The target is a (2Fe-2S)-binding protein from Pseudomonadota.

Target sequence: MPEKTYICRVDEIETGSAFIAKIRSLSVGVFRIGDSFHALLNVCPHRGAPLCEGPQCGTTAPVEEAQFIYHRENEIVRCAWHGWEFDIKSGAALVDPSVRARTFPVTVEAGSIYVTA

Starting minibinder: MSEKDKEFSRKILLLIRELHNEGYSAKQIVKILKKLLKSPEDVENLIMYYLFVEDEPFTTKQEDMIEEVLKLLSKEYGIEGFYKRMFQ

Modelled complex:
Amino acid sequence: MPEKTYICRVDEIETGSAFIAKIRSLSVGVFRIGDSFHALLNVCPHRGAPLCEGPQCGTTAPVEEAQFIYHRENEIVRCAWHGWEFDIKSGAALVDPSVRARTFPVTVEAGSIYVTA
Amino acid sequence: MSEKDKEFSRKILLLIRELHNEGYSAKQIVKILKKLLKSPEDVENLIMYYLFVEDEPFTTKQEDMIEEVLKLLSKEYGIEGFYKRMFQ
């Protein structure tokens, strides 16, 4: 079991951008969504782009009569190279959930954020 | 990755752990692994497996060794560009 690594304080991460850190040789992005924190490997499983440095957004869902709604703002990160969108909480690609960005456990202790990678 | 490639990559990672635990250096492990890894693709598969698939509870020291071995293998097999992209 690898040791957890201190990343930063909770007030150093804002929703809408990832905090990028190195853990050994790994580049890891930590995201804030409301009161929760999530970590992804900063490598897109598609072609190796720096995933966590891509824009964060929501997604659209179909409703009746070929209409769409926009929801889940800041829950999705988009790979800048080929536009694949990933659910930040689960790592799953929206278009094909069998393709996953690598996730890591995040723990928060007394306002300090740790990642186990 | 095929299931066959995943199983092969898993066995290689477990071998790295065992040799590390027996006191082998990264360079000695690479020398042994060159007898088992037949192509640059094998090393690419190993890196992809380590980053995205493996779920073994390696210790931090074992993770450090694996990552050093992957770096050296990437150099030996001429795929340093791939390594750099994946471990940026």

All structures and binding effects here are computed, not measured, and may be mistaken.

## Variant 1: V53D and K71A

The binder's Val53, in helix 3, grazes target Arg102, while Lys71, in helix 4, has no steady contact. Against the starting sequence, the V53D/K71A variant wins on predicted affinity. Neither new residue settles against the target, so contacts do not explain the gain. This becomes the parent sequence, the one to beat.

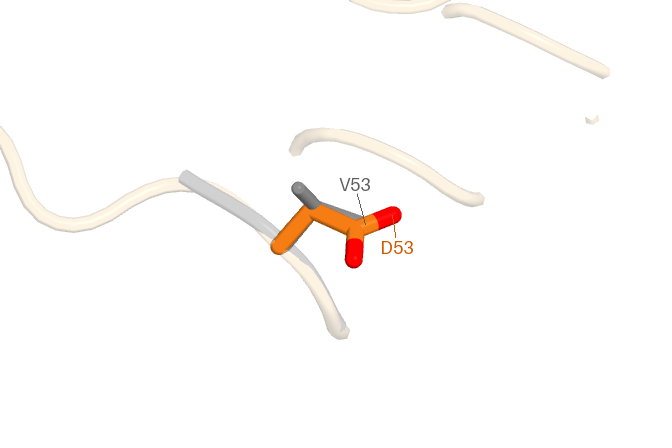
V53D, with the old side chain gray and the new one orange; target residues, blue in these close-ups, are too distant to appear. These views use one predicted model apiece and draw its polar contacts as dashes; a bond that most other predictions lack is treated as absent in the text.

## Variant 2: E54W, E63D and M86F

Loop residue Glu54 brushes target Arg102, Glu63 in helix 4 forms a salt bridge with target Arg24, and Met86 in helix 5 rests on target Val43. These replacements severely compromise predicted affinity. Asp63 keeps the bridge, and Trp54 and Phe86 add contacts, but hydrogen bonds to target Met1 and Glu3 disappear. The binder may sit less well against the target's N-terminus.

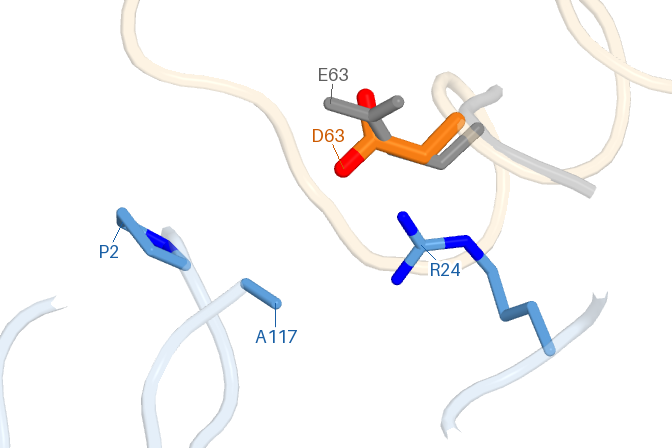
E63D with target Pro2, Arg24 and Ala117.

## Variant 3: E3K and M86L

The binder's Glu3, in helix 1, has no lasting contact, and Met86 lies against target Val43. In the E3K/M86L variant, modelled binding is much weaker than in the parent sequence. Lys3 stays clear of the target, Leu86 only skims Val43 and Gly48, and binder Gln88 leaves target Pro50. These small shifts hardly explain so large a loss.

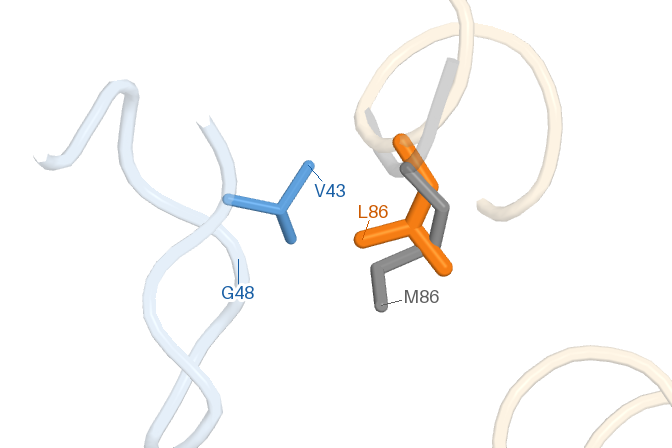
M86L with target Val43 and Gly48.

## Variant 4: E54N and Q88K

Glu54 lightly touches target Arg102, and the terminal Gln88 hydrogen-bonds to target Asn42 and leans on Pro50. The prediction for E54N/Q88K is a major setback. No reliable binding pose emerges. Removing a negative charge and adding a positive one may be unfavorable against a surface rich in arginine.

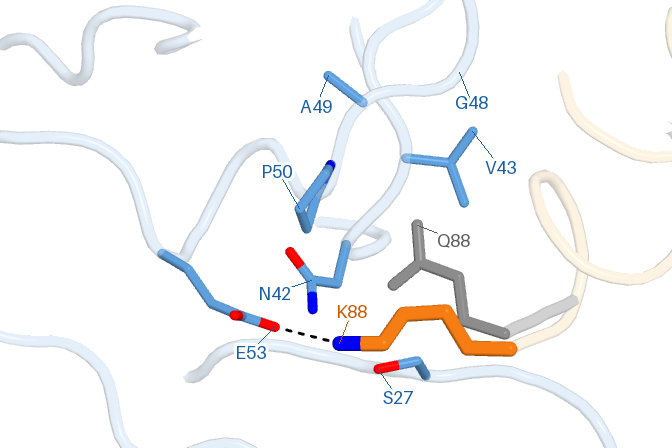
Q88K with nearby target residues, including Asn42 and Pro50.

## Variant 5: T60Y and F87H

Thr60, in helix 4, hydrogen-bonds to the backbone of target Glu3. Phe87, in the tail, covers target Ser25 and Leu26 and bonds through its backbone to Lys22. T60Y/F87H merits a look because it sharply impairs predicted binding. The pose becomes uncertain, perhaps because tyrosine is too bulky for threonine's place or histidine too polar for Leu26.

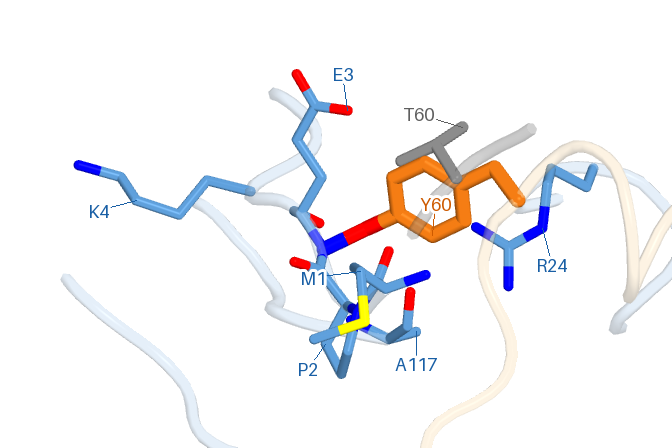
T60Y with nearby target residues, including Met1, Pro2 and Glu3.

## Variant 6: E54F, T59S and E63L

Glu54 grazes target Arg102, loop residue Thr59 grazes target Met1 and Pro2, and Glu63 pairs with target Arg24. Against the parent sequence, this variant wins on predicted affinity by a wide margin. Phe54 makes a backbone hydrogen bond to Arg102, Ser59 remains peripheral, and Leu63 gives up the salt bridge but packs against Pro2 and Arg24. Leucine plausibly suits the proline ring and arginine's hydrocarbon stem, though no replacement is tested alone. All three carry forward.

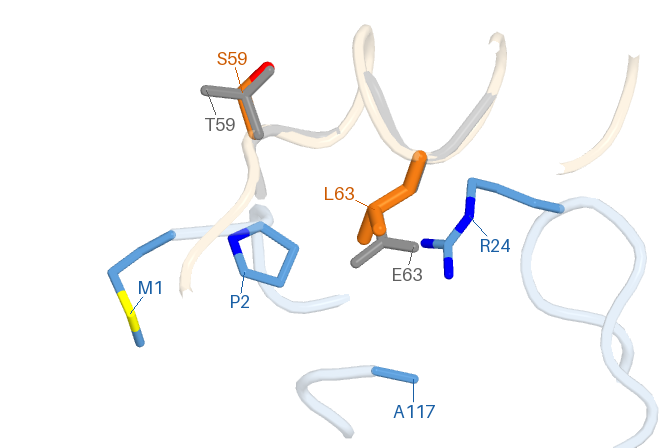
E63L and T59S with target Met1, Pro2, Arg24 and Ala117.

## Variant 7: Y50R, E67M and F87Y

The backbone of Tyr50, in helix 3, bonds to target Arg102. Glu67, in helix 4, makes a salt bridge to target Arg24 and hydrogen bonds to Ser25, and Phe87 covers target Ser25 and Leu26. The replacements badly compromise computed affinity, leaving no trustworthy pose. Methionine cannot reproduce glutamate's polar network, and Arg50 may repel the target's arginines.

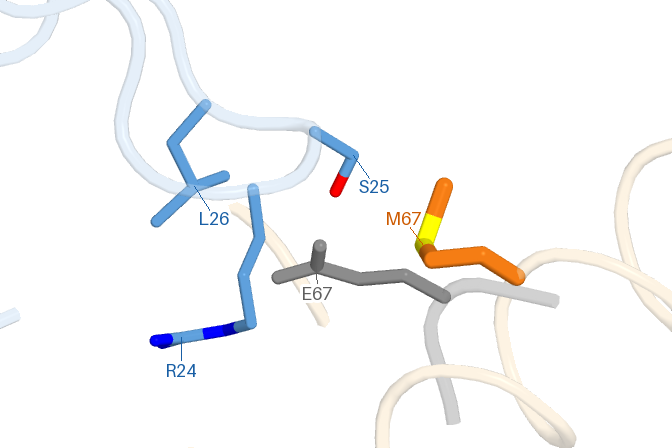
E67M with target Arg24, Ser25 and Leu26.

## Variant 8: D64E, M86L and Q88L

Asp64, in helix 4, lies against target Arg24, Met86 against target Val43, and Gln88 against target Asn42 and Pro50. Here the modelled bond with the target is stronger than in the parent sequence. Glu64 stays on Arg24 and Leu86 makes only glancing contact. Leu88 moves onto target Lys22, Ser25, Leu26 and Ser27, adding a backbone hydrogen bond to Ser25. This nonpolar packing may outweigh the contacts lost nearby, including Phe87's bond to Lys22. All three join the parent sequence, so M86L, also present in variant 3, is tolerable in this setting.

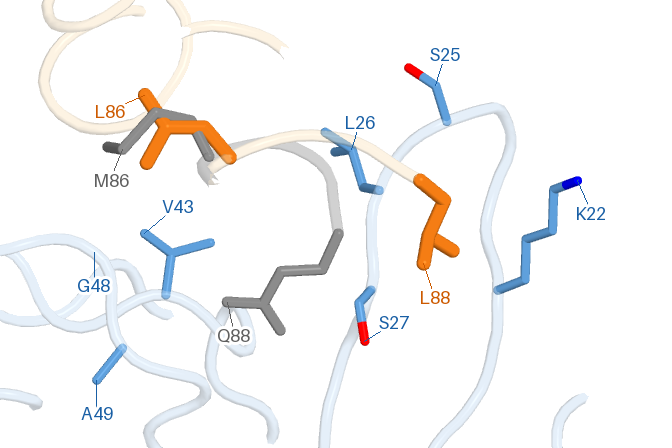
Q88L and M86L with target residues including Lys22, Ser25, Leu26, Ser27 and Val43.

## Variant 9: F52Y, F54L and E67F

Phe52, in helix 3, nestles among target Leu41, Val43, Pro45 and Arg102. Phe54's backbone bonds to Arg102, and Glu67 holds target Arg24 and Ser25. In sum, the replacements are a large predicted setback. No dependable pose is found. Tyrosine may push a hydroxyl into a largely nonpolar patch, while Phe67 cannot form the salt bridge.

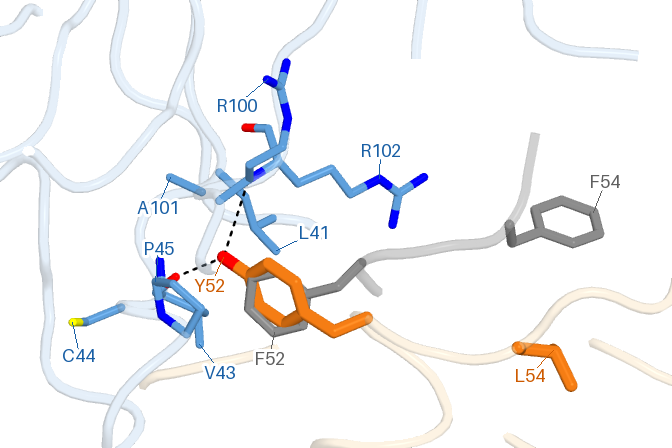
F52Y and F54L with target residues including Leu41, Val43, Pro45 and Arg102.

## Variant 10: P57A, F58L and F87V

In the loop, Pro57 packs against target Met1 and shares a backbone hydrogen bond with it, while Phe58 brushes Met1 and Pro2. Phe87 covers target Ser25 and Leu26. This trio is instructive because it greatly impairs modelled binding. Ala57 loses the hydrogen bond, Leu58 remains marginal, and Val87 no longer packs on Leu26. Binder Arg85 and Leu88 also shed contacts, suggesting that the large ring helps seat the whole tail.

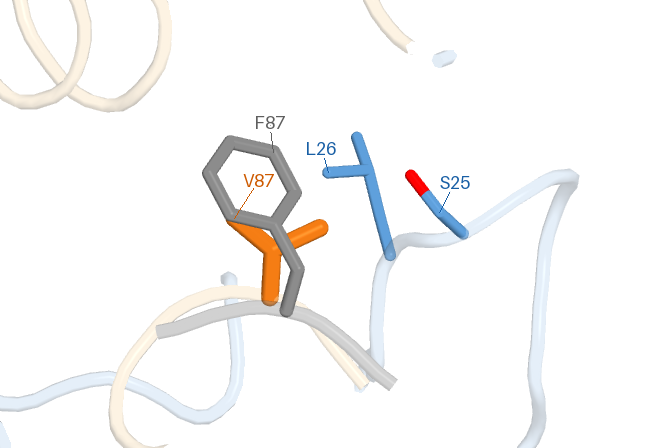
F87V with target Ser25 and Leu26.

## Variant 11: F87E and L88I

Phe87 and Leu88 together cover target Ser25 and Leu26, with Leu88 also reaching Lys22 and Ser27. Against the parent sequence, F87E/L88I loses heavily on predicted affinity. Both new residues make only faint contact, and binder Arg85 lets go of target Arg47 and Trp81. A charge probably suits Leu26 poorly, and isoleucine's earlier branch may hinder packing.

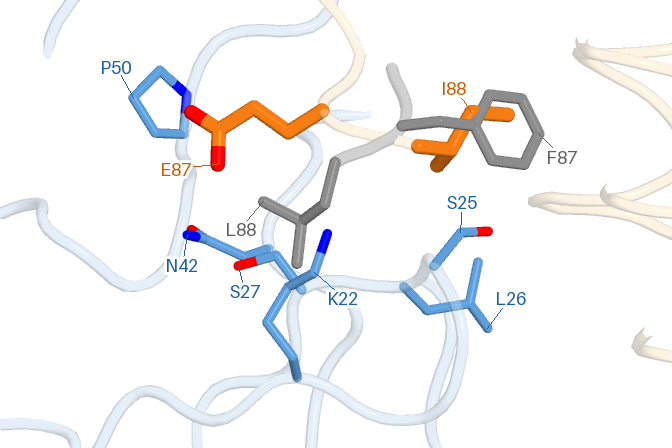
L88I and F87E with target residues including Lys22, Ser25, Leu26 and Ser27.

## Variant 12: F58E and R85G

Phe58 skims target Met1 and Pro2. Arg85, in helix 5, hydrogen-bonds to the backbone of target Arg47 and rests on Trp81. The pair compromises predicted affinity. Glu58 takes over Pro57's backbone bond to Met1, while Gly85 merely grazes target Gly48. Losing arginine's reach to Arg47 and Trp81 is a likely cost.

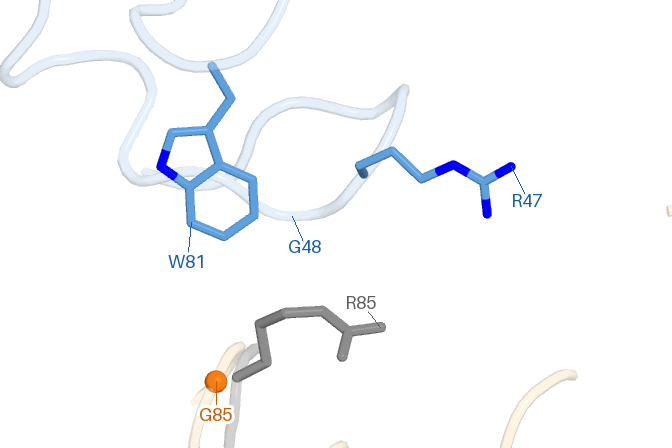
R85G with target Arg47, Gly48 and Trp81.

## Variant 13: E41Q and S59T

The binder's Glu41, in helix 3, has no steady contact, and Ser59 brushes target Met1 and Pro2. In this variant, computed binding is about as strong as in the parent sequence, which is retained. Contacts at both positions are unchanged. Restoring threonine makes little apparent difference, suggesting that variant 6 owes its gain to position 54, position 63 or both.

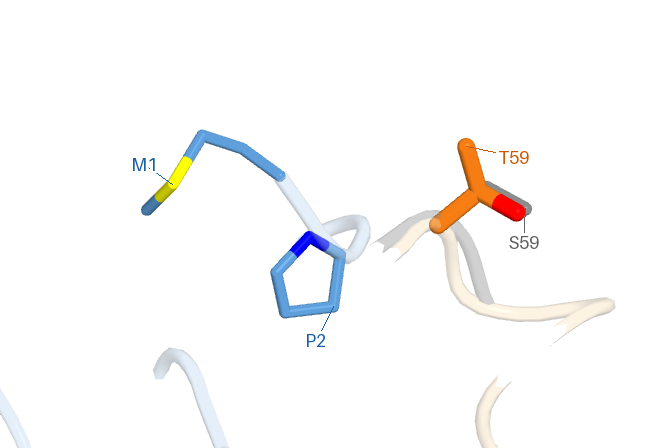
S59T with target Met1 and Pro2.

## Variant 14: L63D, R85Q and F87W

Leu63 lies against target Pro2 and Arg24, Arg85 against target Arg47 and Trp81, and Phe87 against target Ser25 and Leu26. The computed verdict is a severe setback. With three contact points altered, no convincing pose remains. Aspartate gives up leucine's nonpolar surface, glutamine is shorter than arginine, and tryptophan may be oversized.

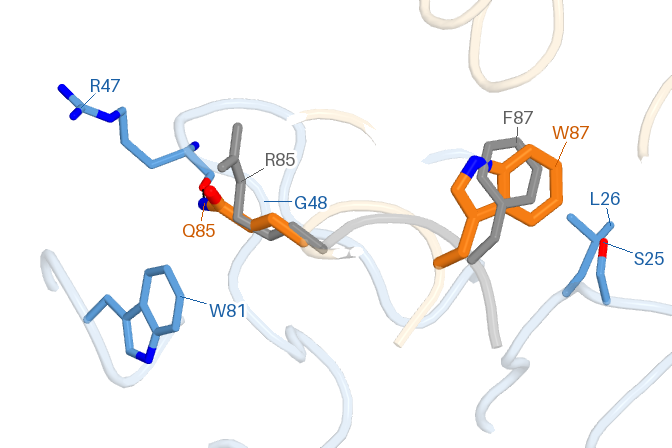
F87W and R85Q with target Ser25, Leu26, Arg47, Gly48 and Trp81.

## Variant 15: F52L and P57E

Phe52 spans target Leu41, Val43, Pro45 and Arg102, and Pro57 holds target Met1. F52L/P57E deserves attention because it impairs predicted binding. Leu52 keeps only Pro45, and Glu57 scarcely meets Met1. Leucine appears too small to span the patch, though losing the rigid proline may also matter.

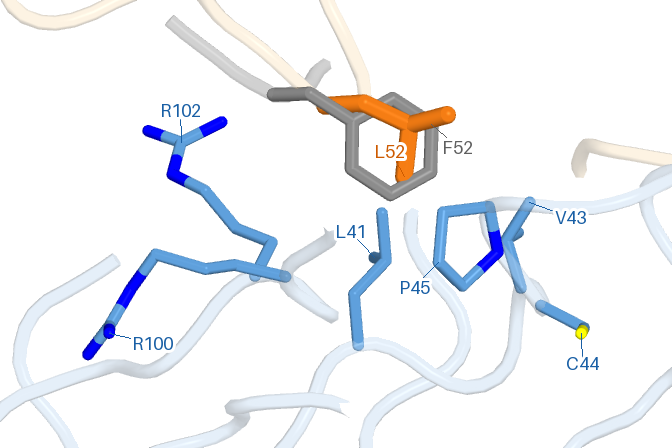
F52L with target residues including Leu41, Val43, Pro45 and Arg102.

## Variant 16: L51G and F54E

Leu51, in helix 3, packs against target Leu41, and both it and Phe54 bond through their backbones to target Arg102. Against the parent sequence, L51G/F54E loses badly on modelled affinity. Gly51 keeps its hydrogen bond but abandons Leu41, and binder Leu88 loses packing on target Ser25 and Leu26. Glu54 forms a salt bridge with Arg102, which apparently cannot offset the lost nonpolar contact.

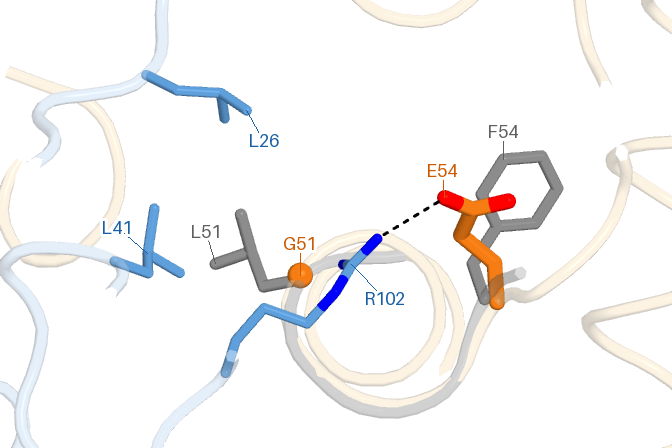
L51G and F54E with target Leu26, Leu41 and Arg102.

## Variant 17: L63I and F87S

Leu63 rests on target Pro2 and Arg24, and Phe87 on target Ser25 and Leu26. These replacements strongly compromise expected affinity. Ile63 preserves its contacts, but Ser87 makes little contact, binder Arg85 releases target Arg47 and Trp81, and Leu88 loses its backbone bond. The pattern points toward the missing ring, without isolating it.

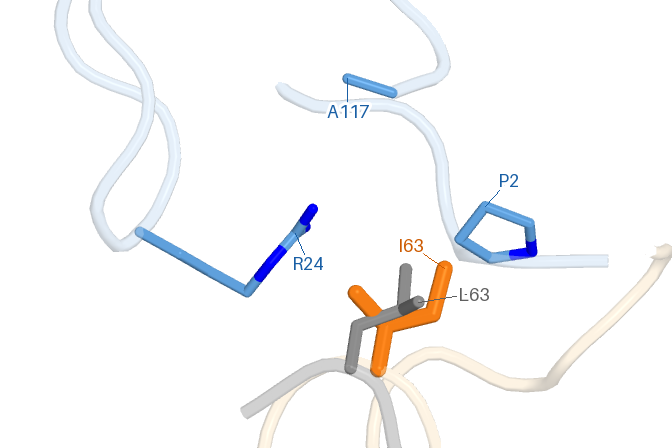
L63I with target Pro2, Arg24 and Ala117.

## Variant 18: R85Q and F87T

Arg85 engages target Arg47 and Trp81, while Phe87 covers target Ser25 and Leu26. In the R85Q/F87T variant, predicted binding is weaker than in the parent sequence. Gln85 bonds to the backbone of target Gly48 instead, and Thr87 only brushes Lys22, Ser25 and Ser27. One substitute hydrogen bond probably cannot repay the packing lost on Trp81 and Leu26.

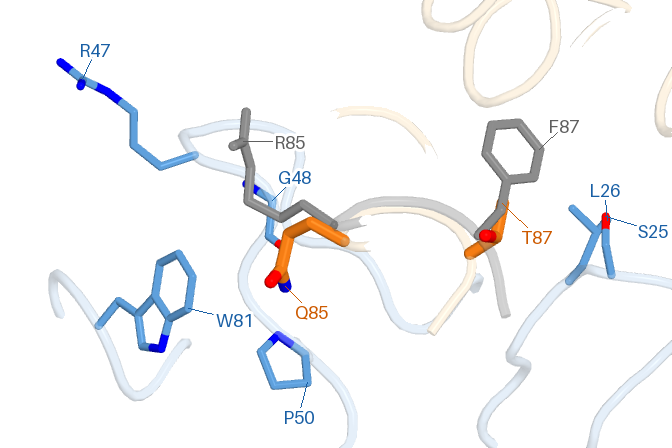
R85Q and F87T with target residues including Leu26, Arg47, Gly48 and Trp81.

## Variant 19: Y50H, L51R and F87S

Tyr50 now only grazes target Arg24 and Arg102, Leu51 meets target Leu41 and Arg102, and Phe87 covers target Ser25 and Leu26. The forecast for this combination is a large setback. No credible pose emerges. Two nonpolar contacts become polar, and Arg51 may also repel Arg102.

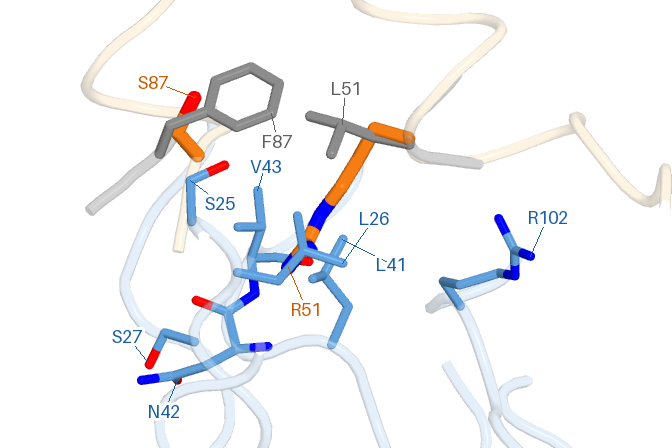
L51R and F87S laid onto the parent's pose, with target residues including Leu26, Leu41 and Arg102.

## What this target wants from a binder

The best design is variant 8, carrying V53D, E54F, T59S, E63L, D64E, K71A, M86L and Q88L. It has a confidently modelled interface and is predicted to bind far better than the starting sequence.

Final sequence: MSEKDKEFSRKILLLIRELHNEGYSAKQIVKILKKLLKSPEDVENLIMYYLFDFDEPFSTKQLEMIEEVLALLSKEYGIEGFYKRLFL

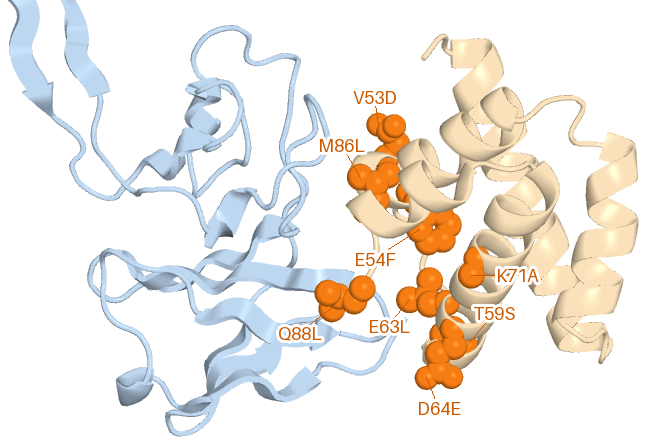
The final complex, with the target pale blue, the binder pale orange and the changed side chains as orange spheres.

Because replacements come in groups, individual preferences are inferences. The predictions favor Leu51 and an aromatic Phe52 on the target's Leu41, Val43 and Pro45 patch, with backbone hydrogen bonds from binder positions 51 and 54 to target Arg102. Around target Arg24, they favor nonpolar Leu63 alongside acidic Glu64 and Glu67, the last also bonding to Ser25. Pro57 and Thr60 hold the target's N-terminus. In the binder's tail, the long Arg85 reaches target Arg47 and Trp81, while Phe87 and Leu88 cover target Ser25 and Leu26.

The predictions argue against shrinking these nonpolar side chains, trading them for charges, removing the acid at 67 or adding positive charge near the target's arginines. Above all, they favor keeping Phe87: every variant that replaces it fares worse, even with another aromatic residue.